# Fitting a minibinder to PTS sugar transporter subunit IIB

How does a binder grip a surface that mixes small nonpolar side chains, exposed backbone and long, positively charged arms? That is the problem at this site on PTS sugar transporter subunit IIB, where arginines and a lysine flank two loops. Covering nonpolar atoms is generally favorable, but polar groups that lose their water need new partners.

The target sequence is: METRQLAVALLDALGGRHNLTRLRYCASRVRLALRDEALLDREKIARLGEIRALVAGAGGEHQLVLGPGKARPLYQQLVAAGGLERLVAEDR

The starting minibinder, 67 residues long, is: SLELRIVTFRIDENDMISQVDEKGNVYPVDETLEELMADLKLLGYTNTRFERRDGKLYLVVIPYERQ

Predicted starting complex, target first:
């Protein structure tokens, strides 16, 4: 699946672009927070083969495990597909 | 094809990592080398090496499918 298509599917599974309140990445993981946890569709995420795991982090953080070097491309496509530039500027 | 692409990280004096792209651009990541190595182990990436270039330390990861 193309990274853009993966990002679109993830936004849907995460409850839509307006449900994300925080978005980060590290070497292997995309880390995020949600406004409404009830909108998180774990079954849709589990069907996305590119997502190795969905892991709970501290403070309500959700972590999508991708693998080394794969998180930044997905992060960039999530920002672009979801119009999430506000989340990028907030942390800088 | 793409699954064999080398992934490179630079490690600073505090063991913090940055991702390095194929053009040499460096993108800081809020992550330690220890955290990266733990994820590489979890995901089954065993083909790794450290390299020192121009006084800087790099970790080179050759992607390998999880067993």
């Amino acid at each position: 699946m193309e990274t853009r298509q993966l990002a679109v599917a993830l936004l849907d599974a995460l409850g839509g672009r307006h449900n994300l309140t925080r978005l980060r990445y590290c070497a292997s993981r995309v880390r995020l927070a949600l406004r409404d946890e009830a909108l998180l569709d774990r079954e849709k995420i589990a069907r996305l083969g590119e997502i190795r795991a969905l892991v709970a982090g501290a403070g309500g953080e959700h972590q999508l495990v991708l693998g080394p070097g794969k998180a930044r491309p997905l992060y960039q496509q999530l920002v672009a597909a979801g119009g999430l530039e506000r989340l990028v500027a907030e942390d800088r | 094809s793409l699954e064999l692409r080398i992934v490179t990280f630079r490690i600073d004096e505090n063991d913090m990592i940055s991702q390095v792209d194929e053009k040499g651009n460096v993108y800081p990541v809020d992550e330690t080398l220890e955290e990266l190595m733990a994820d590489l182990k979890l995901l089954g990436y065993t083909n790794t090496r450290f390299e020192r270039r121009d006084g800087k330390l790099y970790l080179v990861v050759i992607p390998y499918e999880r067993q």

All structures and effects on binding here are computed, so treat them as plausible estimates rather than measurements. Every mutation is in the binder, and each variant is built on and compared with the incumbent, the best design so far.

## Around the target's Cys26–Ser28 loop

Q: Is the Ile17→Val/Val29→Leu variant predicted to bind more tightly than the starting design?

A: Yes, more tightly, and it becomes the incumbent. In a binder loop, Leu29 keeps valine's contacts with target Tyr25 and Cys26 and also reaches Ala27. On the second strand, Val17 gives up isoleucine's faint touch on that alanine, while binder Asp39 stops resting against target Ser28. The longer leucine plausibly covers more nonpolar surface, but neither mutation can be credited alone.

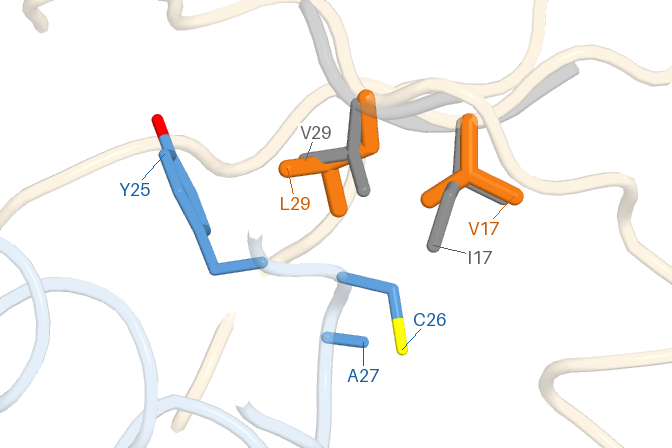
Ile17→Val/Val29→Leu beside target Tyr25, Cys26 and Ala27, with old side chains gray, new ones orange and target residues blue. These views use one predicted model apiece and draw its polar contacts as dashes; the text counts only contacts that most of the models share.

Q: Compare Asp39→Asn with the incumbent: which is expected to bind more tightly?

A: The incumbent, by a wide margin. Asp39, on the binder's helix, forms a salt bridge with target Arg29, whereas asparagine offers only a hydrogen bond. The two side chains are nearly the same size, so the lost charge is the likely cause.

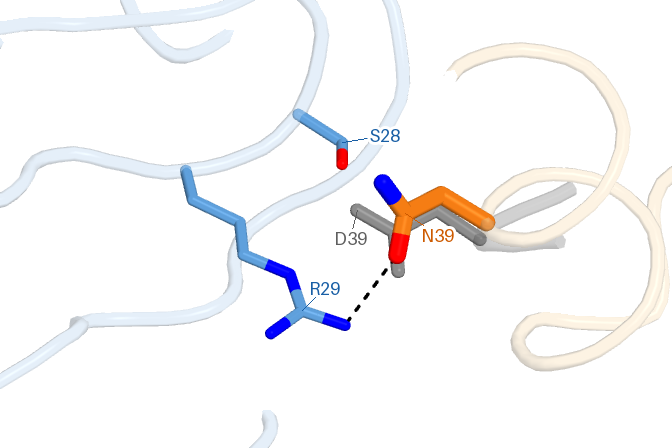
Asp39→Asn beside target Ser28 and Arg29.

Q: True or false: Tyr27→Asp would outperform the incumbent in predicted binding.

A: False, the two roughly tie, and Tyr27 stays. This third-strand position trades packing against target Arg72 for a hydrogen bond to target Tyr25. Binder Gln19, Leu36 and Asp39 pick up contacts, which may offset the loss of the ring.

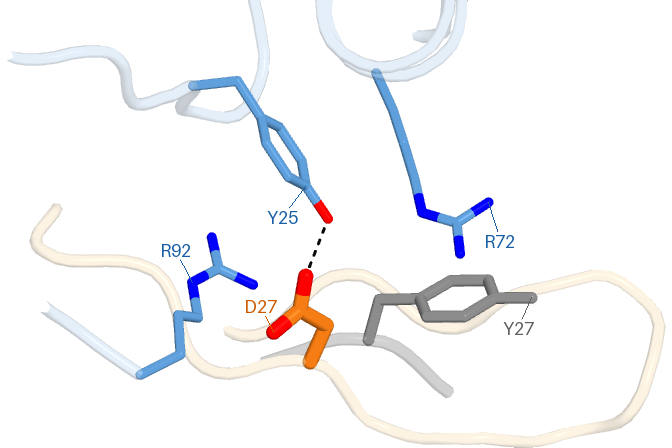
Tyr27→Asp with target Tyr25, Arg72 and Arg92.

Q: Would ordering Phe9→Trp give me a better binder than I have now?

A: No, the prediction is a much worse one. Both rings reach from the first strand to target Ala27 and Pro68, so the contacts do not explain the drop. Tryptophan may be too bulky to sit comfortably between the two loops.

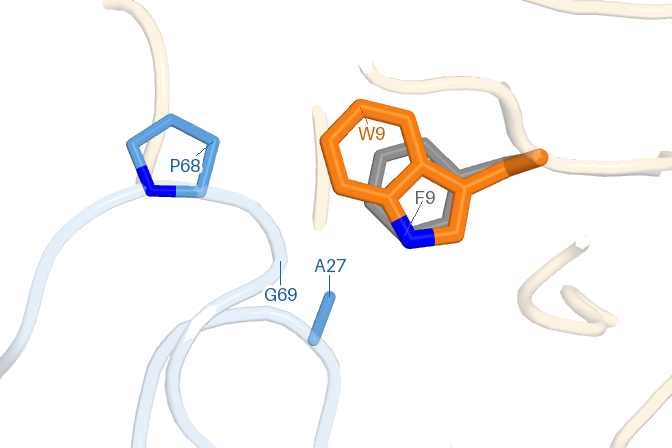
Phe9→Trp with target Ala27, Pro68 and Gly69.

Q: Would Gln19→Asn/Leu29→Met bind any differently from the incumbent?

A: Yes, it is predicted to bind more weakly. Met29 touches the same target residues as leucine. On the second strand, Gln19 only grazes target Ala27, Gly69 and Arg72, while Asn19 settles against Arg72; binder Leu36 also gains contact with Ala27. Nothing here clearly accounts for the decline, and either mutation could be responsible.

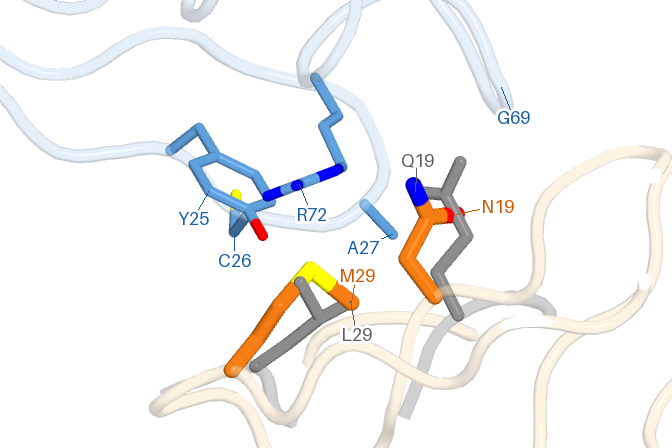
Gln19→Asn/Leu29→Met with target Tyr25, Cys26, Ala27, Gly69 and Arg72.

Q: Does computed binding rise after Glu31→Met?

A: No, it falls sharply. Glu31, in a binder loop, lies against target Cys26 and Ala27 and hydrogen-bonds to the Ala27 backbone. Methionine cannot be placed reliably, so its contacts are unknown, but it lacks the side-chain oxygen that such a bond would use.

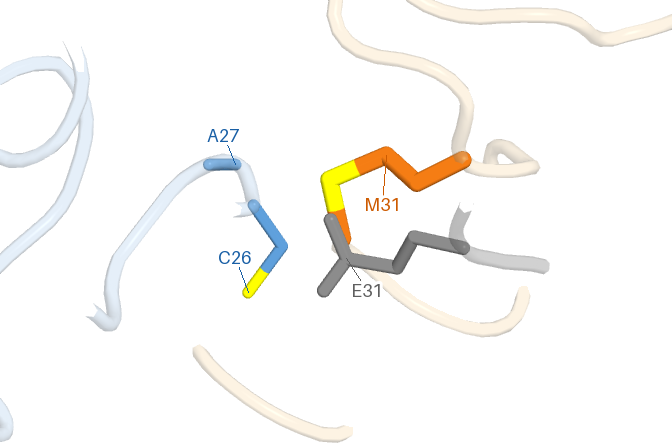
Glu31→Met beside target Cys26 and Ala27.

## The target's arginines and the two loops

Q: Does the modelled Leu43→Gln variant hold the target more tightly than the incumbent?

A: No, predicted binding is essentially unchanged, and Leu43 stays. From the helix, leucine contacts target Arg52 and Val65, and its backbone hydrogen-bonds to Arg52. Glutamine keeps the Val65 contact and bonds to target Ser28 instead. Elsewhere, binder Gln19 and Tyr45 gain contacts while Glu31 loses some packing, and the exchanges seem to balance.

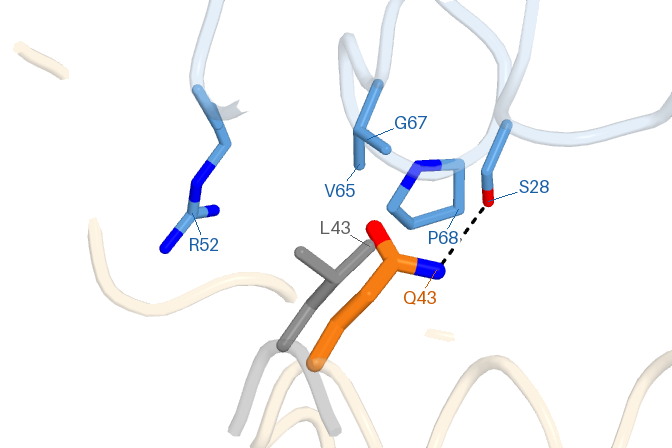
Leu43→Gln with target Ser28, Arg52, Val65, Gly67 and Pro68.

Q: Between Gln19→Glu and the incumbent, which has the tighter predicted binding?

A: The variant, which becomes the incumbent. Where glutamine merely brushes the target, glutamate lies along target Arg72 and forms a salt bridge with it. Adding charge with little change in shape probably drives the gain. Binder Tyr45 also reaches target Gly67, although binder Glu31 and Leu43 lose some packing.

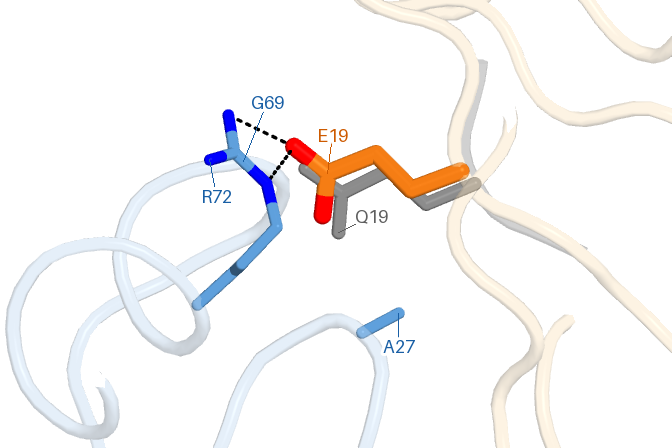
Gln19→Glu with target Ala27, Gly69 and Arg72.

Q: True or false: Pro63→Tyr is expected to outperform the incumbent.

A: True, and it is carried forward. Proline, on the fifth strand, scarcely reaches target Pro68. Tyrosine rests against that residue and hydrogen-bonds to its backbone. A ring tipped with a hydroxyl appears well suited to a loop offering both nonpolar surface and a carbonyl.

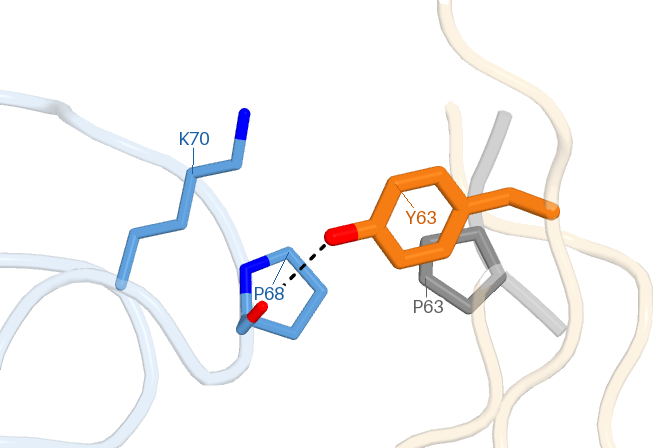
Pro63→Tyr beside target Pro68 and Lys70.

Q: Would I get a better binder by ordering Leu43→His?

A: No, a far worse one is predicted. Histidine retains both the backbone hydrogen bond to target Arg52 and the contact with Val65, leaving the loss unexplained. Perhaps a rigid, polar ring fits less easily than leucine or flexible glutamine.

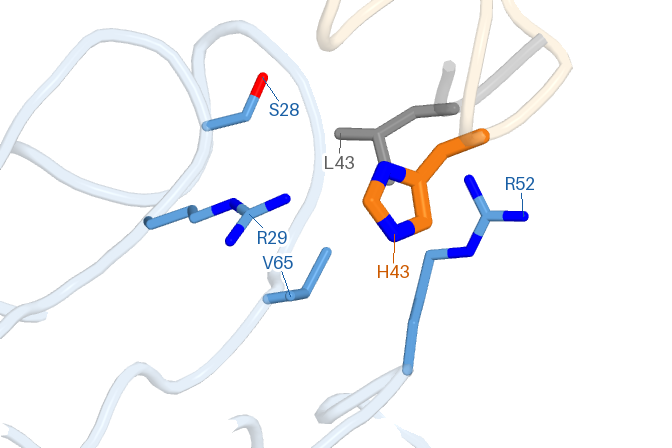
Leu43→His with target Ser28, Arg29, Arg52 and Val65.

Q: Would Glu31→Phe change how strongly the binder is expected to hold the target?

A: Yes, predicted binding is much weaker. Phenylalanine still touches target Cys26 but loses the hydrogen bond to the Ala27 backbone, and binder Phe9 loses its packing against target Pro68. Together with the methionine result, this suggests that nonpolar bulk cannot replace that bond.

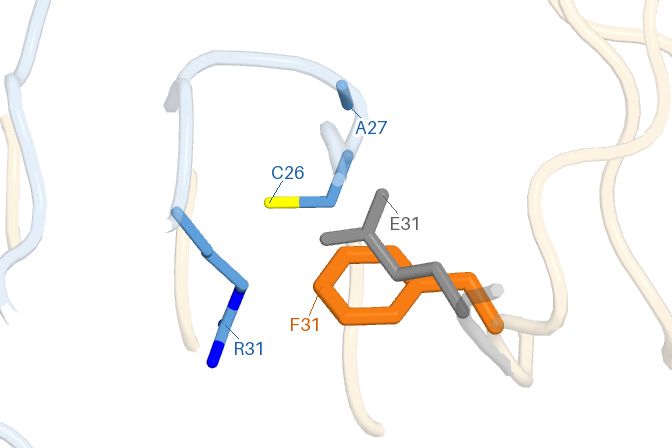
Glu31→Phe with target Cys26, Ala27 and Arg31.

## The target's Lys70

Q: Does predicted binding go up with Glu65→Asn?

A: No, it stays about flat, and Glu65 remains. On the fifth strand, a salt bridge with target Lys70 becomes a hydrogen bond. This charge pair apparently adds little over a neutral polar contact.

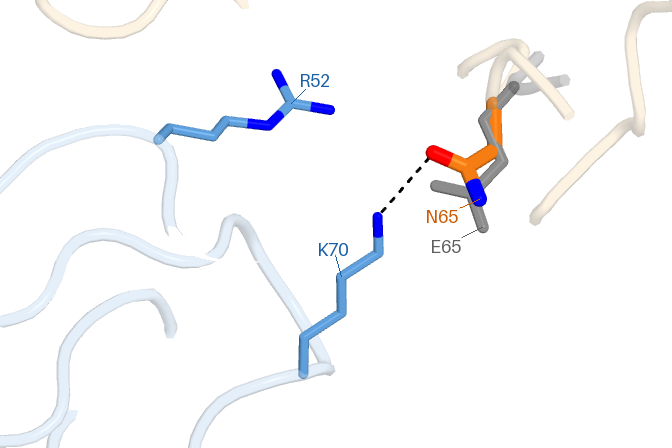
Glu65→Asn with target Arg52 and Lys70.

Q: Is Glu65→Gln computed to bind more tightly than the incumbent?

A: No, there is essentially no change, and the incumbent stands. Glutamine also replaces the salt bridge with a hydrogen bond to target Lys70. Binder Arg5 no longer sits close to that lysine, so reduced repulsion may compensate, though asparagine ties without that relief.

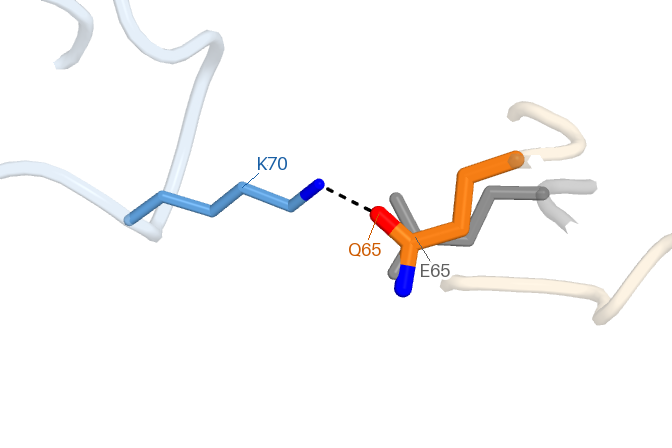
Glu65→Gln beside target Lys70.

## Across target Val65, Pro68 and Ala27

Q: Set Val7→Asn/Leu43→Tyr beside the incumbent: which is predicted to bind more tightly?

A: The incumbent. On the first strand, Val7 covers target Pro68 and Gly69, whereas asparagine keeps only Pro68. Tyr43 retains leucine's contacts and adds packing against target Arg52 and Ala53. Elsewhere in the binder, Glu31 gains packing, but Glu19 and Tyr63 lose theirs against target Arg72 and Pro68, respectively. A looser fit around Pro68 could outweigh the additions, though the two mutations' effects cannot be separated.

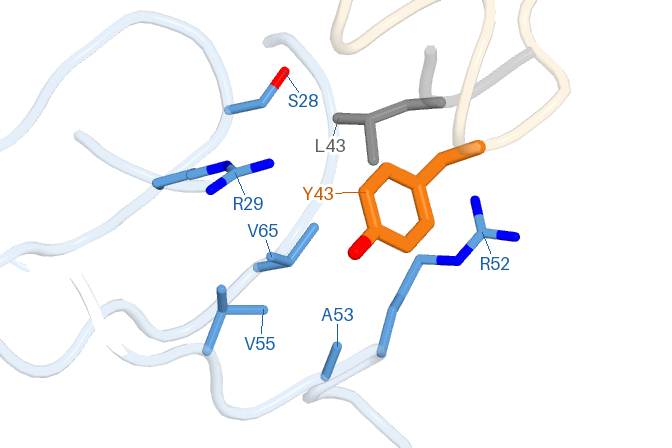
Leu43→Tyr with target Ser28, Arg29, Arg52, Ala53, Val55 and Val65.

Q: True or false: Glu31→Gln would beat the incumbent in modelled binding.

A: False, they come out about level, and Glu31 is kept. Glutamine preserves both the contact with target Cys26 and the hydrogen bond to the Ala27 backbone. Given the methionine and phenylalanine results, that bond seems to matter more than the charge.

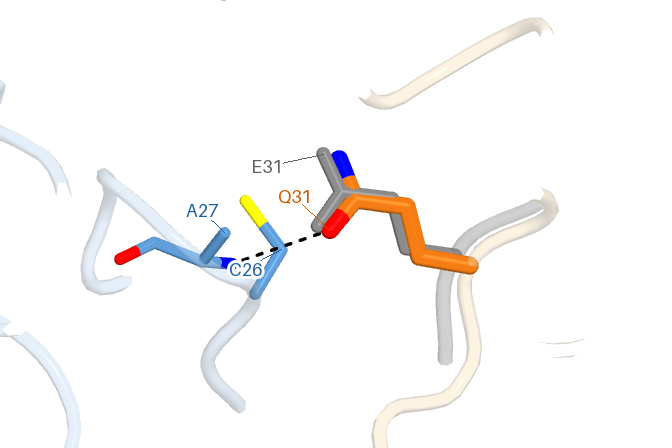
Glu31→Gln beside target Cys26 and Ala27.

Q: Would ordering Phe9→Met improve on the binder I have?

A: No, expect an equivalent binder, so Phe9 stays. Methionine loses the ring's contact with target Pro68 and only skims Ala27, but the backbones of binder Pro28 and Asp30 gain hydrogen bonds to target Tyr25, which may compensate. This position seems to accept a slimmer side chain more readily than a larger one.

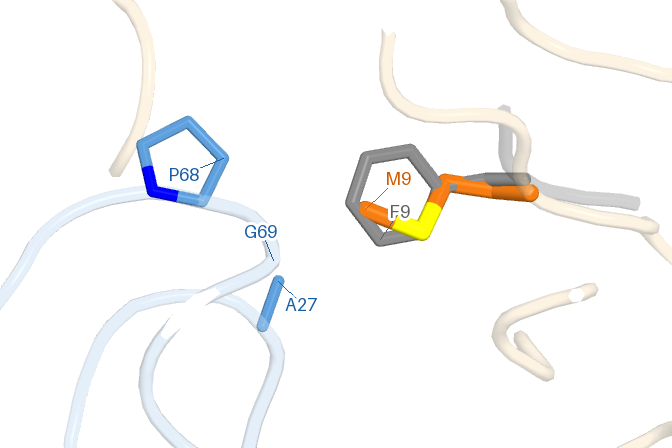
Phe9→Met with target Ala27, Pro68 and Gly69.

## The whole interface

The best design carries Ile17→Val/Gln19→Glu/Val29→Leu/Pro63→Tyr. It is predicted to bind far better than the starting design, and its interface is modelled with confidence.

Its sequence is: SLELRIVTFRIDENDMVSEVDEKGNVYPLDETLEELMADLKLLGYTNTRFERRDGKLYLVVIYYERQ

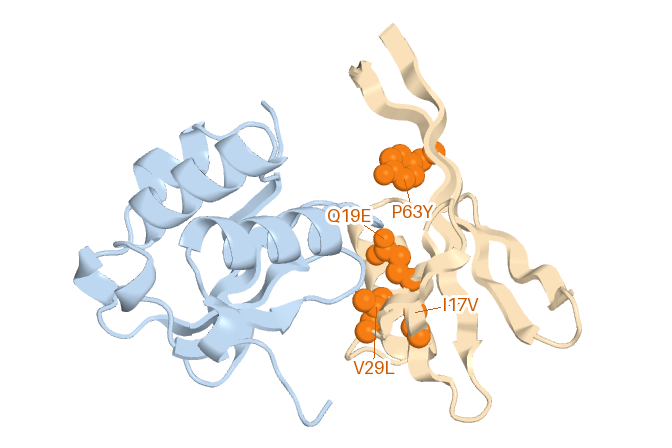
The final complex, with the target pale blue, the binder pale orange and side chains that differ from the start as orange spheres.

The predictions favor nonpolar cover for both target loops. Binder Leu29 lies over target Tyr25, Cys26 and Ala27, while binder Val7, Phe9, Leu40 and Tyr45 gather around target Pro68. They also favor side chains that hydrogen-bond to the loops' backbone: glutamate or glutamine at binder position 31 for target Ala27, and tyrosine at 63 for target Pro68.

Negative charge is favored at binder positions 39 and 19, facing target Arg29 and Arg72, whereas a neutral amide serves equally well at 65. Leucine or glutamine suits position 43, against target Val65. The predictions argue against removing the charge at 39, nonpolar replacements at 31, tryptophan at 9 and histidine at 43, and against the pairs Gln19→Asn/Leu29→Met and Val7→Asn/Leu43→Tyr.